# A minibinder on the helical face of L-rhamnose mutarotase

The surface that this minibinder covered on bacterial L-rhamnose mutarotase was mostly helical. Charged side chains dominated it, interspersed with nonpolar ones, including a tryptophan from a loop.

Target sequence: MVKTFAQALDLVDDPLRIAEYERHHREAWPEVIHGLRSIGIRDLRIWRTGTRLFMTLQVPDDFNPAHDYQSYAEDPRCRAWDELMRDYQRRVPSADPSDGGWWTPMTEIFNLEEQDQ

Starting binder, 94 residues: SLSEEEREEAKKELLKEMRKEAKKVKKRREERIAEAVAAGLDEEEAAEDAEFIYQAKMKVLWQRHKEQLERINGGEEDELANMTFEEYLELVAR

Here is the predicted structure of the unmutated complex.
């Protein structure tokens, strides 16, 4: 069984930078792809509308973000990718400025599978 | 459309901006090395990691600046817009 997480992020309001950002993701570095798969991510999708990004992750039920992201973040190529991406990214307005993360986790407010019907 | 004089002035201003941006990327490389060494990473390893990031960012700038030069010329051929990455690095180091 898998769990789905959602996160939000914004892009700089510059059409040329947005196009570059999308191009980077069409040509994502093999090390990044391998790193994400190696920590158990089964699906990762990013959508955009205007300057808003929405990401979903599907992970195993026993996925532990505090532990499992550690090996991803220790890879210098994955850190380099994250640093390059930050040139394009802005935290969403609801982000806690004291939080070190860039993507803001979203609260799930409805899950049809959890309904008693 | 731009006159030839307007095109040459726009290229001159872009070249100035290209060098300014490249200088920032190079400065960040040095800062990144210092930060990694301060955090306990071996200096040679820190330099290798920082160089990889530097090359990646400079290639983004190279492509971006080539596209900007093409727009100034209205899509017409421009020798600067056809520069190799090595030629770009030399140009922005001047």
């Amino acid at each position: 069984m898998v769990k789905t997480f959602a996160q939000a992020l914004d892009l700089v309001d510059d059409p040329l930078r947005i196009a570059e950002y999308e191009r980077h993701h069409r040509e994502a570095w093999p090390e990044v792809i391998h790193g994400l798969r190696s920590i158990g991510i089964r699906d990762l999708r990013i959508w955009r509308t205007g300057t808003r990004l929405f990401m979903t992750l599907q992970v195993p039920d026993d996925f532990n973000p505090a532990h499992d992201y550690q090996s991803y973040a220790e890879d210098p190529r994955c850190r380099a990718w994250d640093e390059l991406m930050r040139d394009y990214q802005r935290r969403v307005p609801s982000a806690d400025p004291s939080d070190g993360g860039w993507w803001t986790p979203m609260t799930e407010i409805f899950n049809l599978e959890e309904q008693d019907q | 459309s731009l006159s030839e004089e307007e095109r040459e002035e726009a290229k001159k201003e872009l070249l100035k901006e290209m060098r300014k941006e490249a200088k920032k990327v190079k400065k960040r490389r040095e800062e990144r090395i210092a930060e990694a060494v301060a955090a306990g990473l071996d200096e040679e390893e820190a330099a290798e990691d920082a160089e990889f990031i530097y090359q990646a960012k400079m290639k983004v700038l190279w492509q971006r600046h080539k596209e900007q030069l093409e727009r100034i010329n209205g899509g017409e051929e421009d020798e600067l817009a056809n520069m190799t990455f090595e030629e770009y690095l030399e140009l922005v180091a001047r």

The binder made most of its contacts through helix 2, with help from helix 1. All structures and outcomes described here were computed rather than measured. Each mutant was built on, and compared with, the best design so far, called the baseline. Mutations always refer to the binder.

## Ile53Met + Val60Arg

In helix 2, Ile53 rested against target Ala80 and Glu83, while Val60 grazed target Glu20, His24, Leu84 and Tyr88. The mutant was predicted to bind far less tightly than the baseline. It could not be placed reliably on the target. Arginine may have been too bulky for the valine's space, although the methionine could also have contributed.

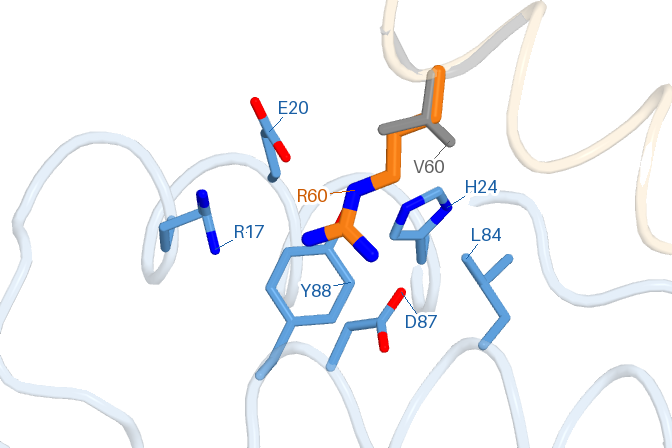
Val60Arg overlaid on the earlier pose, with the old side chain gray, the new one orange, and target residues, including Glu20, His24, Leu84 and Tyr88, blue. These views use one predicted model apiece and draw its polar contacts as dashes; the text goes by what most predictions agree on, which may be fewer bonds.

## Thr84Ser

Thr84 lay in a binder loop, without lasting target contact. With serine there, predicted affinity held about steady. Serine made no contact either, so the missing methyl group probably mattered little. The baseline was kept.

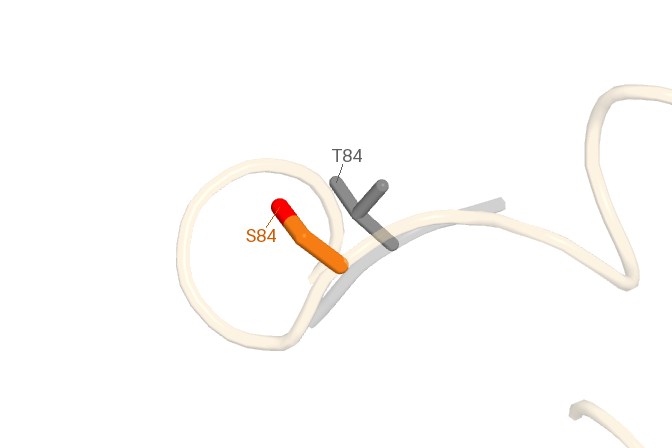
Thr84Ser, with no target residue close enough to show.

## Phe52Tyr + Arg64Lys

Phe52 nestled against target Trp29, Arg77 and Ala80. Farther along helix 2, Arg64 formed a salt bridge with target Glu20 and leaned on target Arg17 despite their like charges. The computed consequence was greatly weakened binding. No dependable pose emerged. The added hydroxyl may have fitted poorly, or lysine may have been a poor substitute for arginine's broad guanidinium group.

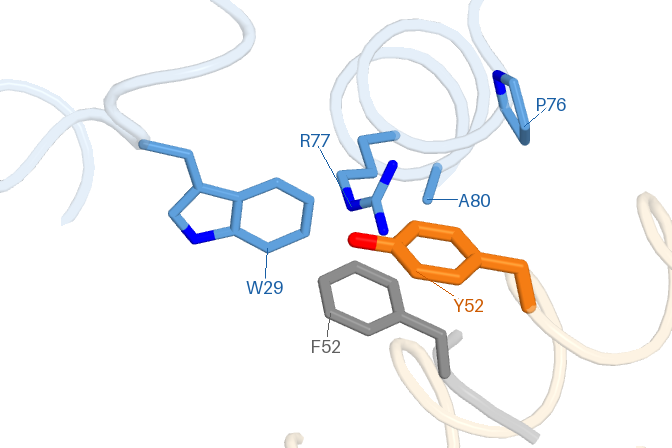
Phe52Tyr beside target Trp29, Pro76, Arg77 and Ala80.

## Arg32Lys + Lys57Leu

Arg32, in helix 1, lay against target Glu83 and paired with its charge. Lys57, in helix 2, touched target Leu84 and bridged to target Asp87. With both mutations installed, the design was modelled as an inferior binder. Lys32 kept only the salt bridge and Leu57 only the packing, while nearby contacts rearranged. Losing the bridge to Asp87 was one plausible cost.

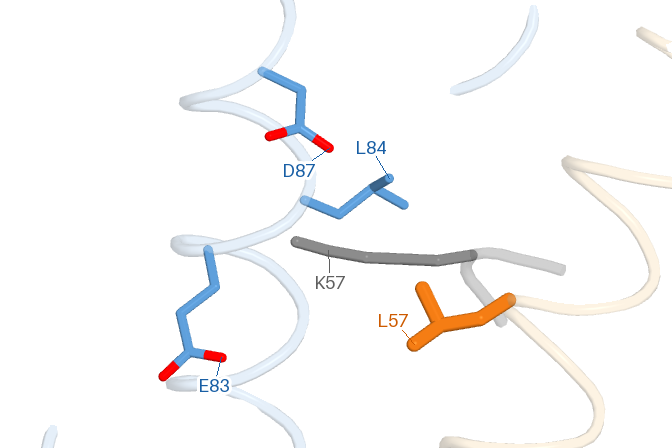
Lys57Leu beside target Glu83, Leu84 and Asp87.

## Arg32Leu + Arg64Glu

These mutations replaced the arginines paired with target Glu83 and Glu20, respectively. Compared with the baseline, they produced looser predicted binding. Leu32 still lay against Glu83, but Glu64 found no lasting partner. Reversing the charge near Glu20 was a likely liability, though it was not tested alone.

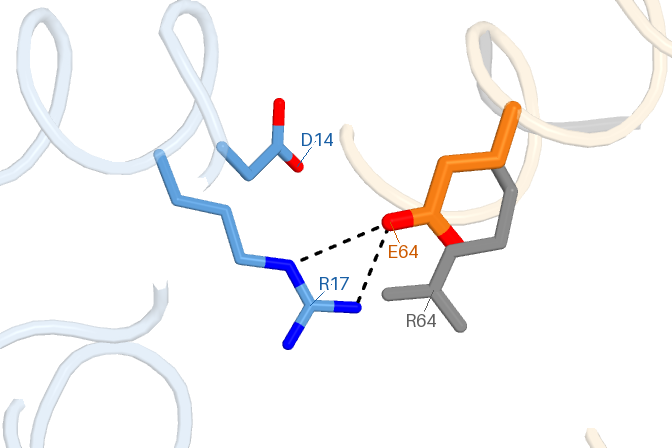
Arg64Glu near target Asp14 and Arg17, with the old binder overlaid on the new pose.

## Lys57Ala

Here the lysine that reached target Leu84 and Asp87 was shortened on its own. According to the prediction, the mutant bound worse than the baseline. Alanine only brushed Leu84, and a new bridge from binder Asp49 to target Arg77 evidently did not compensate. As with leucine, the result suggested that position 57 needed a long, positive side chain.

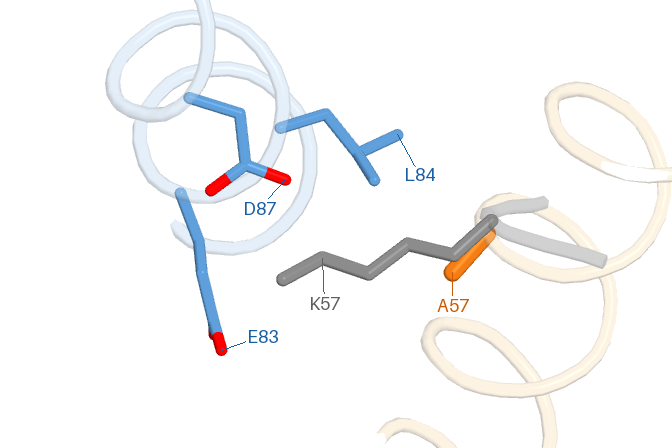
Lys57Ala beside target Glu83, Leu84 and Asp87.

## Arg71Asn

Arg71, late in helix 2, had no consistent target partner. The asparagine mutant was expected to bind about as well as the baseline and was not kept. Asparagine also stayed unengaged, suggesting that the positive charge was dispensable.

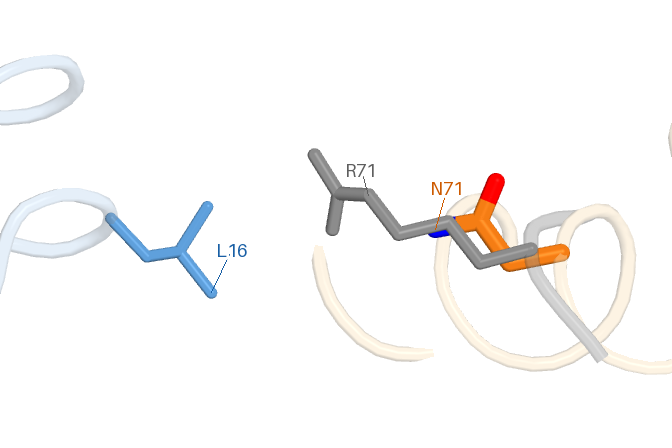
Arg71Asn near target Leu16.

## Arg71Phe

The same unpaired arginine was exchanged for an aromatic residue. Computed affinity stayed roughly level, and the baseline stood. The ring made no lasting contact, probably because it lay too far out to bury itself against the target.

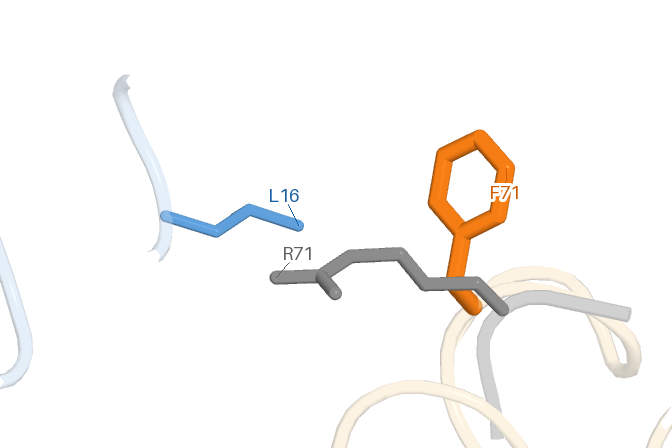
Arg71Phe near target Leu16.

## Arg64Lys + Glu67Asp

Arg64 and Glu67 linked helix 2 to target Glu20 and Arg23, respectively, through salt bridges. The predicted consequence of replacing them was much weaker binding. The mutant had no trustworthy pose. Both charges were conserved on shorter side chains, which suggested that reach and geometry mattered at one or both positions.

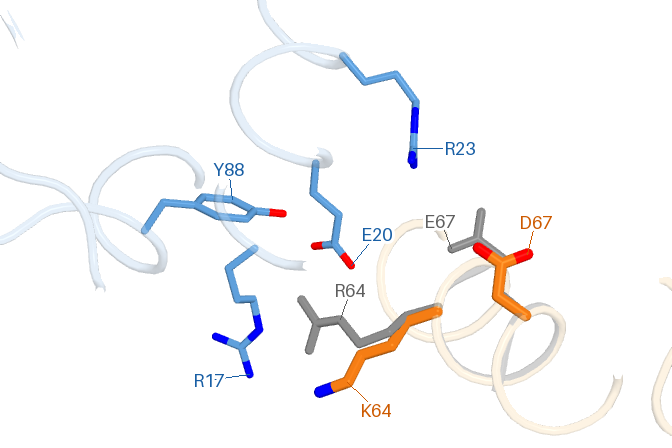
Arg64Lys + Glu67Asp overlaid on the earlier pose, with target Arg17, Glu20, Arg23 and Tyr88.

## Arg28Gly + Arg64Glu

Arg28, in helix 1, just reached target Glu83, while Arg64 engaged target Arg17 and Glu20. With these mutations, the design was predicted to be a far inferior binder. Its placement became uncertain. Glutamate may have repelled Glu20, and glycine may have added to the damage by loosening helix 1.

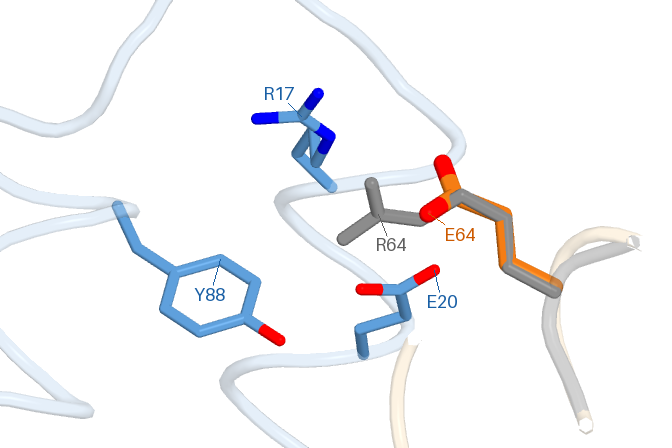
Arg64Glu overlaid on the earlier pose, with target Arg17, Glu20 and Tyr88.

## Asp49Glu

Asp49, in helix 2, only skimmed target Pro76 and Arg79. Glutamate in its place produced tighter predicted binding, and the mutant became the baseline. Glu49 settled against Pro76 and formed a salt bridge with Arg79. The extra methylene apparently brought the same charge within pairing distance.

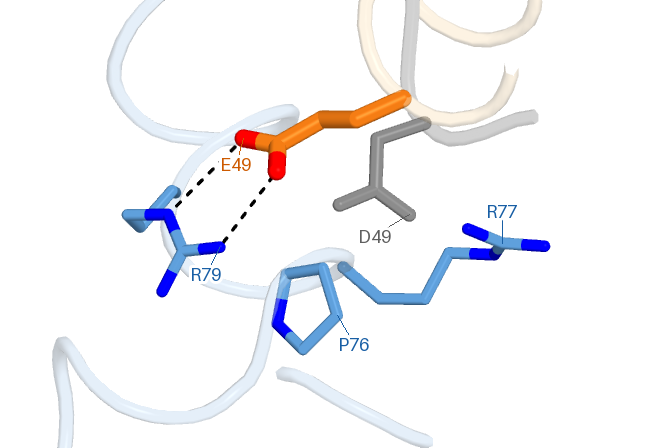
Asp49Glu beside target Pro76, Arg77 and Arg79.

## Phe52Leu + Lys57Arg

Phe52 contacted target Trp29, Arg77 and Ala80, and Lys57 now engaged target Glu83 as well as Leu84 and Asp87. In the prediction, the mutant bound much like the baseline, and it was not adopted.

Leu52 lost Trp29. Arg57 gave up Glu83 and approached the like charge of target Arg17, but kept Leu84 and Asp87 and hydrogen-bonded to target Tyr88. With new salt bridges and some lost packing elsewhere, gains and losses may have cancelled.

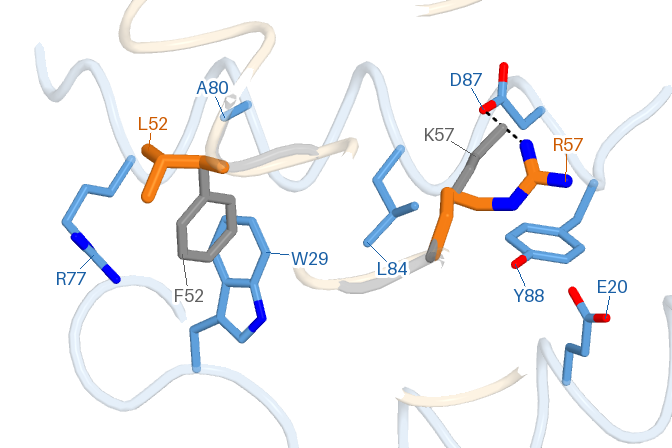
Phe52Leu + Lys57Arg with target Trp29, Arg77, Ala80, Leu84, Asp87 and Tyr88, the old binder overlaid on the new pose.

## Glu49Gln + Gln68Met

Glu49 engaged target Pro76 and Arg79, whereas Gln68, also in helix 2, had no regular partner. The mutant was expected to bind less tightly than the baseline. The pose shifted, Gln49 moved onto target Ala80 and Glu83, and Met68 remained free. Losing the charge that paired with Arg79 seemed the likelier cause.

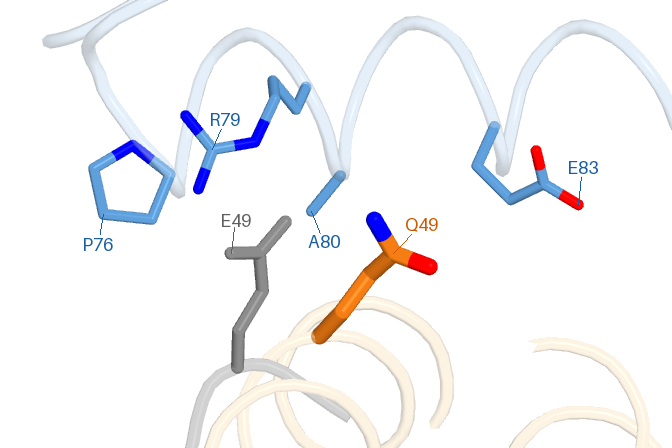
Glu49Gln with target Pro76, Arg79, Ala80 and Glu83.

## Ser1Gly

Ser1 sat at the binder's amino terminus, clear of the target. With glycine there, modelled affinity was essentially unchanged, presumably because the terminus still touched nothing on the target. Serine was retained.

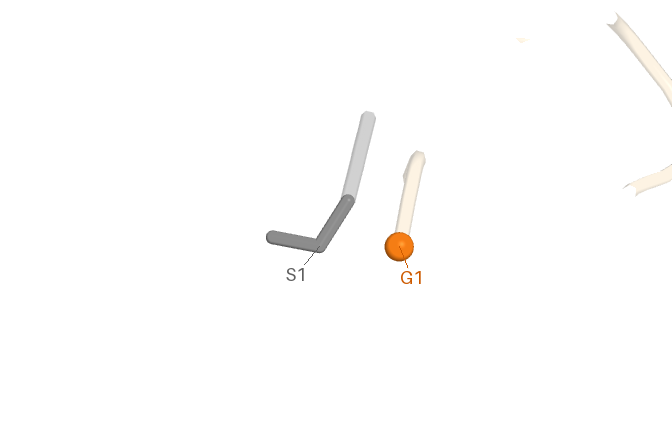
Ser1Gly, with no target residue near enough to draw.

## Lys16Ala + Tyr88Phe

Neither binder Lys16, in helix 1, nor binder Tyr88, in helix 3, made sustained target contact. The computed consequence was strengthened binding, and both mutations were carried forward. The new residues also stayed off the target, so the contacts did not explain the gain.

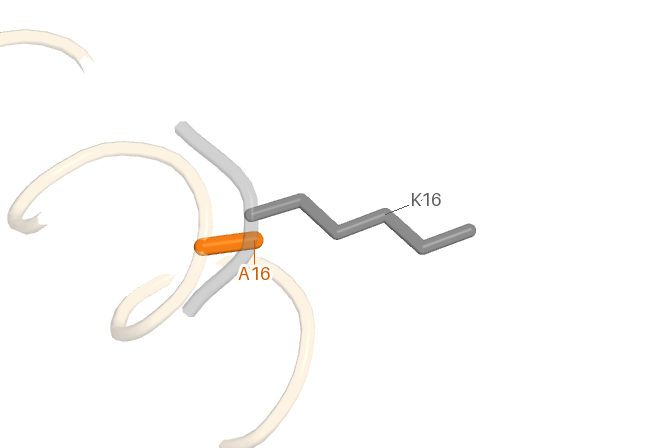
Lys16Ala, with no target residue within range.

## Arg64Glu + Gln68Tyr

In this baseline, Arg64 lay across target Leu16 and Arg17 and bridged to target Glu20, while Gln68 brushed Leu16. Carrying both mutations, the design was modelled as a much poorer binder. The pose moved, Glu64 sat near the like charge of Glu20, and Tyr68 found no partner. Repulsion was a plausible contributor, consistent with the earlier Glu64 mutants.

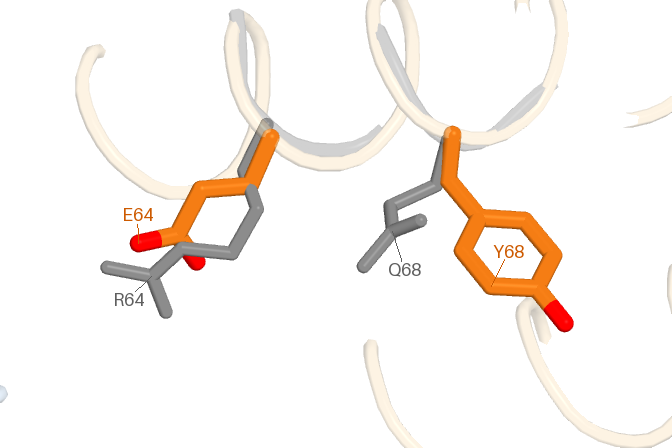
Arg64Glu + Gln68Tyr, with the old binder overlaid on the new pose and no target residue close enough to show.

## Arg32Leu + Leu41Met

Arg32 both touched target Glu83 and paired with it, while the loop residue Leu41 had no stable contact. The mutations produced tighter predicted binding and entered the baseline.

Leu32 kept the packing, binder Arg28 took over the bridge to Glu83, and Met41 grazed target Arg79. This division of labour may have helped, though neither mutation was isolated. It also pointed to position 64 as the likelier problem in Arg32Leu + Arg64Glu.

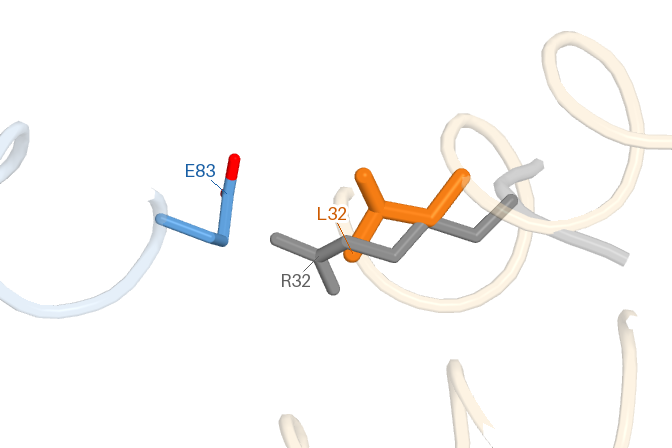
Arg32Leu beside target Glu83.

## Lys66Arg

Lys66 belonged to helix 2 but did not engage the target. According to the prediction, the mutant bound about as well as the baseline, which was kept. Arginine likewise found no partner, which probably explained the neutral result.

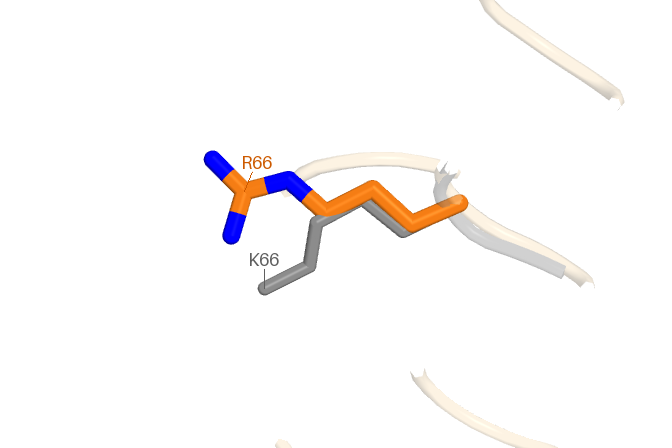
Lys66Arg, with no target residue close enough to appear.

## The resulting design

The best design combined Lys16Ala + Arg32Leu + Leu41Met + Asp49Glu + Tyr88Phe. It was predicted to bind far better than the starting binder, through a confidently modelled interface.

Final sequence: SLSEEEREEAKKELLAEMRKEAKKVKKRREELIAEAVAAGMDEEEAAEEAEFIYQAKMKVLWQRHKEQLERINGGEEDELANMTFEEFLELVAR

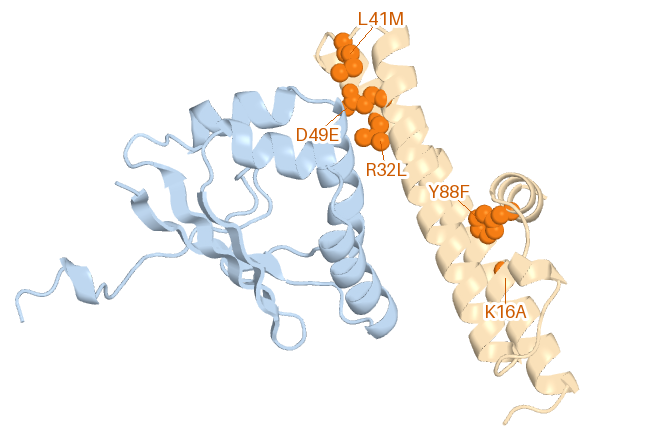
The whole final complex, with the target pale blue, the binder pale orange and the side chains changed from the start as orange spheres.

## What this target wants from a binder

The predictions favored a helix with a nonpolar centre, where binder Phe52, Ile53 and Ala56 covered the patch around target Trp29 and Ala80. Leucine at 52 was tolerated alongside Arg57.

Around that centre, they favored long side chains of complementary charge: Glu49 for target Arg79, lysine or arginine at 57 for target Asp87, Arg64 for target Glu20, and Glu67 for target Arg23. On helix 1, Leu32 and Arg28 shared target Glu83, one packing and the other pairing. Away from the interface, Ala16 with Phe88 was favored for unexplained reasons, while the changes tried at binder positions 1, 66, 71 and 84 mattered little.

The predictions argued against removing the charge at 57, and probably at 49. Every mutant that replaced Arg64 fared worse, even with lysine, although each carried a second mutation. Met53, Arg60, Tyr52, Asp67 and Gly28 also warranted caution, having appeared only in pairs predicted to bind far worse.